Tuning a minibinder against a Treponema phage tail assembly chaperone

The target is a phage tail assembly chaperone from Treponema.

Target sequence: MDEEKETSEDAKPDYSGVVFAGTKDGENYGFYLPDSVLDEDGTIGLSDFVILTNAEHMALMDGQSAGKVITFHKGEKPTLEDPPPPSDEEIAERVRRERDALIEAVQWRIQRYEQQSALGLETTDSTEVYETILVYVQELRDLPSQSGFPRDVVFPVLAV

Starting minibinder: MSKREERRYKRRRTRAAFEALHELFPEEYTLKDLRRQLKEQMSFEFEDLEQFDRSLARYAERLRRILEEKRRARQ

Structure prediction before any mutation:
């Protein structure tokens, strides 16, 4: 009872090993397997697709993983393009993340000094070093107030 | 089901199928192969989860047969 349907697979175009790039709705482009776009007779059901080899498809995916953007084109194969430069808002977010990481990196020294002081112990950092760290943290908090923020920011450097 | 939930389902199902193949054919189908093919499979569009499940099952069975041939050729 496991006889295959009587269809001539030799009469169909061989789409094994290919990927279709295109759109079903004219707006949202993507990659499709043949079974997702071909009818039962093995014909292409949508005129808005182009055929890629598996190697071409994976080259596009590798480029995307490396930071390129896949750009779809009507009637043509997709291309790899450089991403647009980051916006001021994206750069501001990066600066704020780096600032927050720098502030966090020194909190343990502030806490140690304050805890040692509260217990009446000799502090590992001098009062001068402690105050230098506090100024550094305040300068980091004030980074968004620099006239060059976000693109032309000067980060303070902690020498101690 | 949200799009995020669907993507998580698809990734879980695909990874499970390919991990099973790696366990059966560790020399013919490496973890590097698995990661690359998972990336490929997650790039495809499907109309619904039923189409996805059928496609995954067909692909996994075809890959299993290829790996069996590859193992046999190693002897």
């Amino acid at each position: 009872m496991d006889e295959e349907k009587e269809t001539s697979e030799d009469a169909k175009p061989d789409y094994s090993g290919v990927v279709f790039a295109g759109t079903k709705d004219g707006e949202n482009y993507g990659f499709y397997l043949p079974d997702s776009v071909l009818d039962e007779d093995g014909t292409i059901g949508l005129s808005d697709f182009v055929i890629l080899t598996n190697a071409e498809h994976m080259a596009l995916m590798d480029g995307q993983s490396a930071g390129k953007v896949i750009t779809f084109h009507k009637g043509e194969k997709p291309t790899l393009e450089d991403p647009p430069p980051p916006s001021d808002e994206e750069i501001a977010e990066r600066v704020r993340r780096e600032r927050d990481a720098l502030i966090e990196a020194v909190q343990w020294r502030i806490q140690r000094y304050e805890q040692q002081s509260a217990l009446g112990l000799e502090t590992t950092d001098s009062t001068e070093v402690y105050e230098t760290i506090l100024v550094y943290v305040q300068e980091l908090r004030d980074l968004p107030s620099q006239s060059g923020f976000p693109r032309d920011v000067v980060f303070p450097v902690l020498a101690v | 089901m949200s799009k995020r939930e669907e993507r998580r389902y698809k990734r879980r199902r695909t990874r499970a199928a390919f991990e099973a193949l790696h366990e059966l054919f560790p020399e013919e189908y490496t973890l590097k192969d698995l990661r690359r093919q998972l990336k490929e499979q997650m790039s495809f569009e499907f109309e619904d989860l039923e189409q996805f499940d059928r496609s995954l099952a067909r692909y996994a069975e075809r890959l299993r047969r290829i790996l069996e041939e590859k193992r046999r050729a190693r002897q």

Nothing here rests on binding measurements; every structure and outcome is a prediction.

The first trial puts arginine in place of the binder's Glu40, leucine in place of Phe44 and aspartate in place of Glu45. Helical Glu40 rests on target Met58. In the following loop, Phe44 nestles among target Val19, Phe31, Tyr32, Leu33 and His57, while Glu45 lies against Gly30 and Tyr32, its backbone hydrogen-bonded to Phe31's. With only these differences, would predicted binding stay the same?

Result: No, it decreases, so the starting design remains the incumbent. Arg40 adds a hydrogen bond to target Asn54, but Leu44 loses Tyr32 and His57, Asp45 loses Gly30, and binder Glu47 loses its salt bridge to target Lys24. Shorter loop side chains may cover this surface less well.

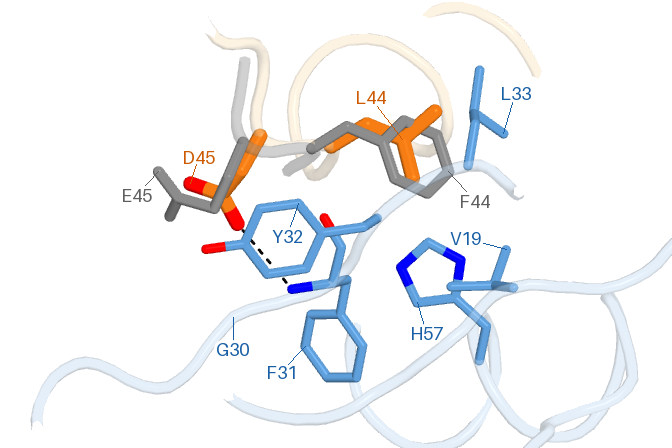
Leu44 and Asp45 near target Val19, Phe31 and Tyr32, with old side chains gray, new ones orange and target residues blue. Here and below, any dashes link polar atoms that lie close in one sampled model; the text goes by what most predictions agree on, which may be fewer bonds.

Will tryptophan in place of Phe44, tyrosine in place of Glu45 and asparagine in place of Gln51 let the binder engage more strongly? Gln51, in the third helix, only grazes target Asp35 and Ser36.

Result: No, far less strongly in the prediction, which finds no reliable bound arrangement. The larger rings may crowd the loop.

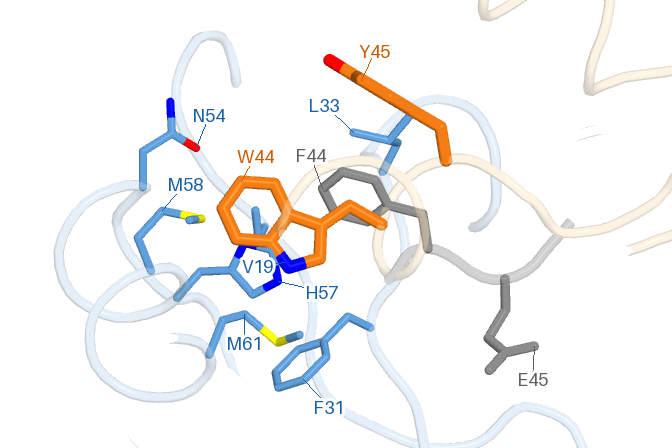
Trp44 and Tyr45 with target Val19, Phe31, Leu33 and His57.

Does lysine in place of Arg36, with leucine for Phe46 and methionine for Gln51, impair binding? Arg36 leans on target Met58 and forms a salt bridge with Asp62, while Phe46 covers target Leu33.

Result: Yes, predicted binding is severely impaired, and the placement becomes uncertain. Lysine keeps the charge, so arginine's shape or the ring at 46 may matter, though no change is isolated.

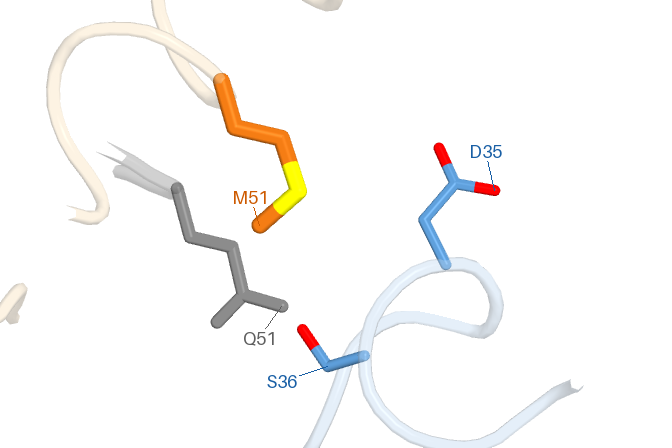
Met51 beside target Asp35 and Ser36.

Do glutamate in place of Arg36, glutamine in place of Glu40 and proline in place of Ser43 make a weaker binder? All sit in the second helix, where Ser43 hydrogen-bonds to target His57 and touches Met61.

Result: Yes, much weaker by prediction, with no dependable docking. Glutamate could repel target Asp62, and proline both removes a hydroxyl and tends to disrupt helices.

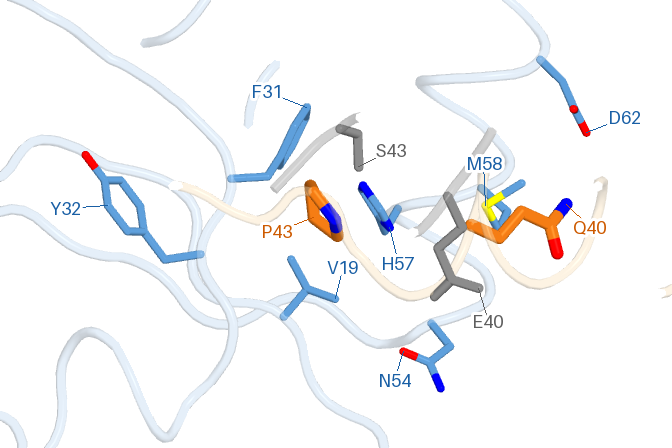
Gln40 and Pro43 with target Phe31, His57 and Met58.

Which way does affinity shift with lysine in place of Glu40 and leucine in place of both Glu45 and Arg58? Binder Arg58 reaches from the third helix to form a salt bridge with target Asp35.

Result: Downward; predicted affinity drops steeply, and no convincing complex emerges. Leucine cannot pair with Asp35, which is one possible cause.

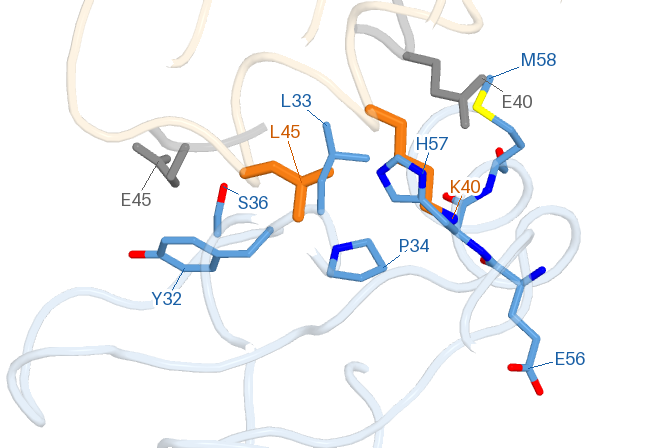
Leu45 and Lys40 with target Tyr32, His57 and Met58.

The next trial puts leucine in place of Phe44, aspartate in place of Glu45 and valine in place of Glu47, the loop residue paired with target Lys24. Would predicted binding stay the same?

Result: No, it falls sharply, and the binder's position is unresolved. The first trial kept a defined complex with the same Leu44 and Asp45, so gaining valine or lacking Arg40 may deepen the loss.

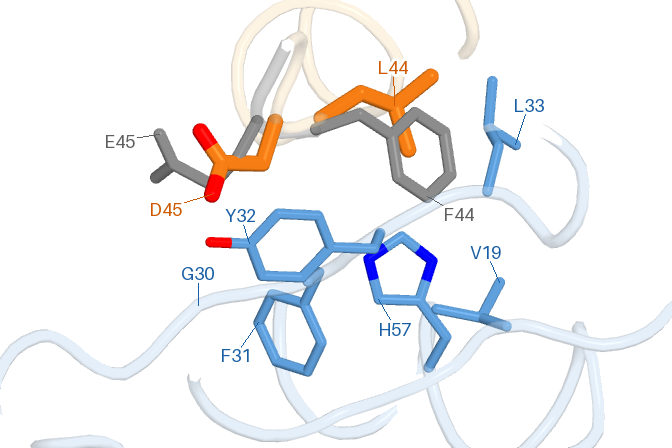
Leu44 and Asp45 among target Val19, Phe31, Tyr32 and Leu33.

Will asparagine in place of both Arg36 and Arg58, with glycine for Glu40, strengthen engagement? The arginines pair with target Asp62 and Asp35, and Glu40 meets Met58.

Result: No, predicted engagement is far weaker, without a trustworthy binding geometry. Short, neutral asparagine cannot form those salt bridges, and glycine may loosen the helix.

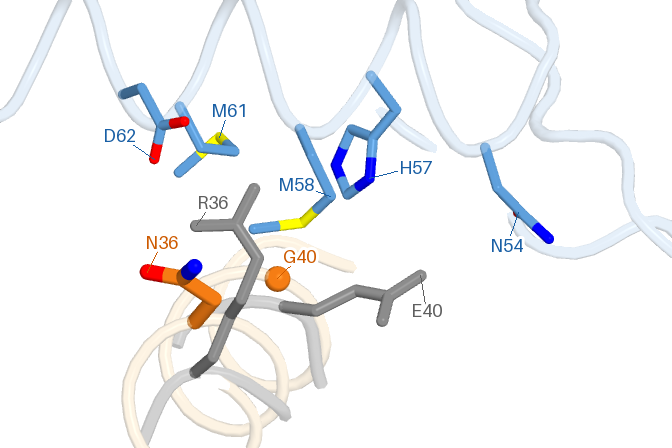
Gly40 and Asn36 near target Met58, Met61 and Asp62.

Does methionine in place of Phe44, on its own, impair binding? The original ring lies between target His57 and the stretch from Phe31 to Leu33.

Result: Yes, predicted binding suffers greatly, and no credible complex forms. Methionine is hydrophobic but flexible, suggesting that this pocket prefers phenylalanine's flat, rigid shape.

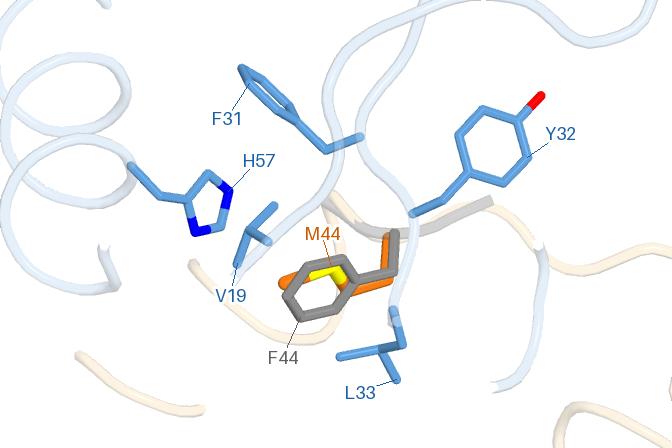
Met44 with target Val19, Phe31, Tyr32, Leu33 and His57.

Does glutamate in place of Gln51, which just brushes target Asp35 and Ser36, make a weaker binder?

Result: No, a stronger one by prediction, and it becomes the incumbent. Glu51 hydrogen-bonds to target Ser36. A carboxylate probably accepts that bond better than glutamine's similarly sized amide, despite the nearby Asp35.

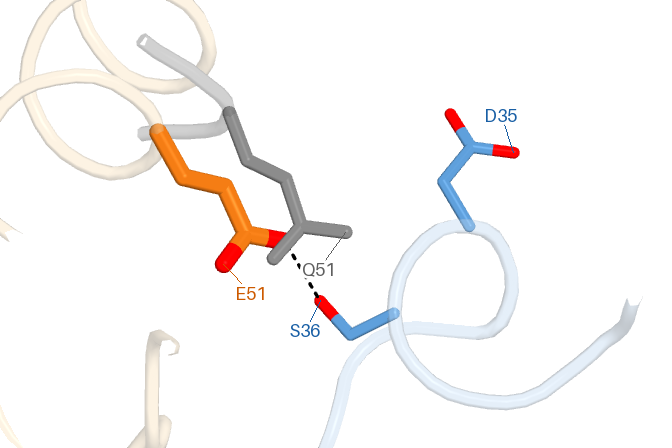
Glu51 beside target Asp35 and Ser36.

Which way does methionine in place of Glu45, the loop residue against target Gly30 and Tyr32, move affinity?

Result: Downward; predicted affinity plunges, leaving the binding mode uncertain. The contacts offer no clear explanation, since the bond to target Phe31 uses backbone atoms that methionine also has.

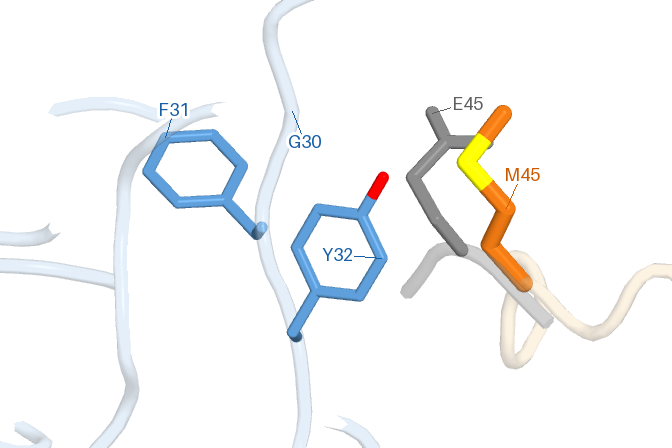
Met45 near target Gly30, Phe31 and Tyr32.

Another trial puts methionine in place of Phe44, taking the ring from the pocket around target Phe31, now with Glu51 present. Would predicted binding match the incumbent's?

Result: No, it decreases greatly, again with no settled placement. The added hydrogen bond at 51 apparently cannot make up for the ring.

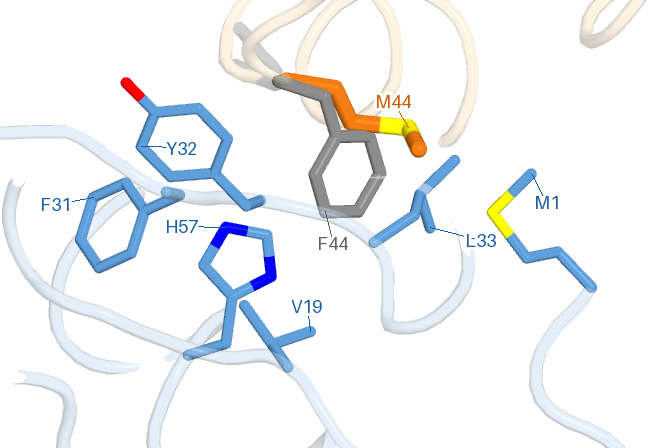
Met44 among target Val19, Phe31, Leu33 and His57.

Will valine in place of Arg36, leucine in place of Phe44 and valine in place of Ile66 tighten engagement? The first two meet target Asp62 and the Phe31 pocket respectively; Ile66, in the third helix, has no lasting target contact.

Result: No, predicted engagement is much weaker, and the docking is unreliable. Giving up a salt bridge and the ring together is a plausible cause.

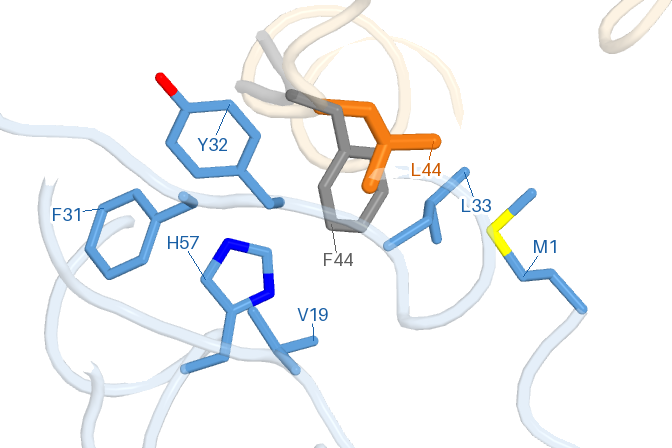
Leu44 with target Val19, Phe31, Tyr32 and His57.

Does glutamate in place of Lys39 impair binding? This second-helix lysine lies along target Met61, hydrogen-bonds to Ser65 and forms a salt bridge with Asp62.

Result: Yes, predicted binding is impaired. Glu39 keeps the Met61 and Ser65 contacts but loses the salt bridge, so the cost likely comes from reversing the charge beside Asp62.

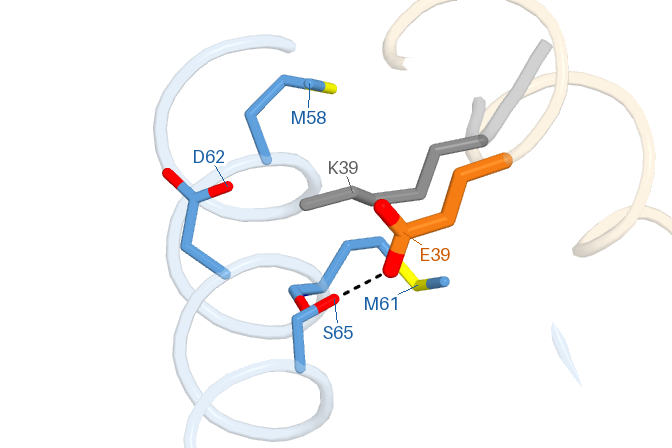
Glu39 near target Met61, Asp62 and Ser65.

Do leucine in place of Glu40, phenylalanine in place of Gln41 and methionine in place of Glu45 make a weaker binder? Glu40 touches only target Met58, its helix neighbor Gln41 has no persistent contact, and Glu45 lies on target Gly30 and Tyr32.

Result: No, a stronger one by prediction, and all three changes join Glu51 in the new incumbent. Leu40 spreads across target His57, Met58 and Met61, Phe41 reaches Leu33, and Met45 keeps the old glutamate's contacts. Binder Arg58 also settles against target Asp35. Since Met45 alone fared badly, added hydrophobic packing at 40 and 41 may drive the gain, though neither is tested separately.

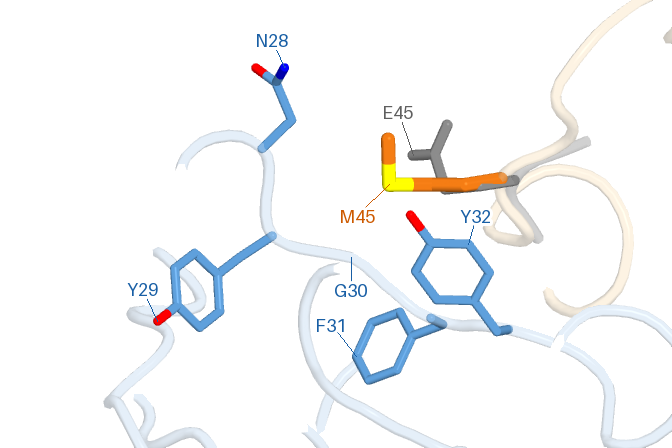
Met45 alongside target Gly30, Phe31 and Tyr32.

Which way does affinity go with serine in place of Met45, which rests on target Gly30 and Tyr32?

Result: Downward; predicted affinity falls a long way, with no well-defined complex. Serine may be too short to cover Tyr32, although length cannot be everything, given methionine's earlier showing alone.

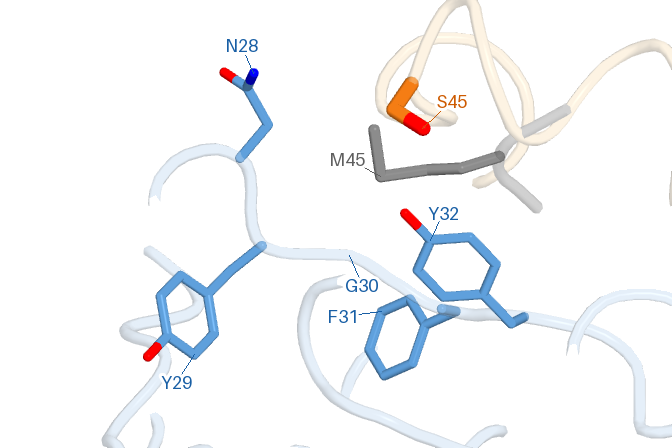
Ser45 near target Gly30, Phe31 and Tyr32.

This trial puts arginine in place of Ser43, aspartate in place of Glu51 and proline in place of Arg62. Ser43 and Glu51 hydrogen-bond to target His57 and Ser36 respectively, while binder Arg62 skims target Asp35. Would predicted binding stay the same?

Result: No, it decreases drastically, and the binder cannot be placed with confidence. Arginine may crowd His57, aspartate may fall short of Ser36, and proline may distort the third helix.

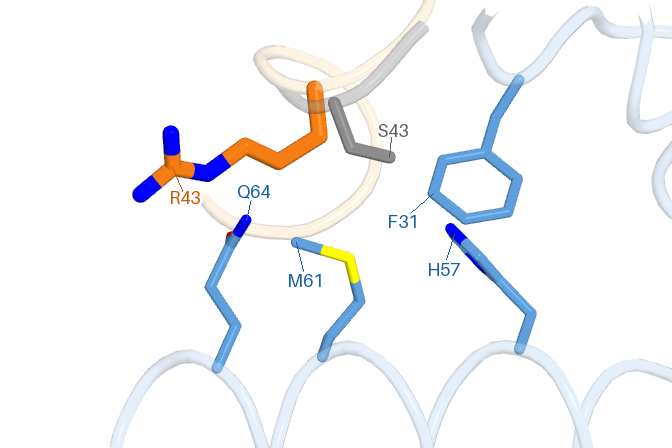
Arg43 with target Phe31, His57, Met61 and Gln64.

The best design overall carries Leu40, Phe41, Met45 and Glu51. It is predicted to bind far better than the starting design, with a confidently modelled interface.

Final minibinder: MSKREERRYKRRRTRAAFEALHELFPEEYTLKDLRRQLKLFMSFMFEDLEEFDRSLARYAERLRRILEEKRRARQ

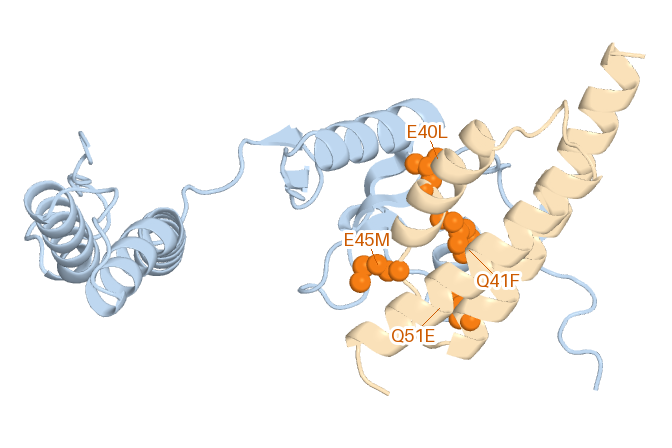
The final complex, with the target pale blue, the binder pale orange and side chains that differ from the start as orange spheres.

The predictions favor a hydrophobic center. Binder Phe44 fills the pocket around target Phe31, with Leu40 on His57, Met58 and Met61, and Phe41, Phe46 and Tyr59 gathered on Leu33. Position 45 pairs its backbone with target Phe31 and lays a long side chain on Tyr32, with methionine favored only alongside Leu40 and Phe41.

Around that center, they favor matched polar partners: positive Arg36 and Lys39 for target Asp62, Arg58 for target Asp35, small Ser43 for target His57, and Glu51 for target Ser36. The clearest things to avoid are replacing Phe44, shrinking residue 45 and placing negative charge opposite Asp62. Removing the interface arginines or putting proline in the helices also looks unfavorable, though that evidence comes only from combined changes.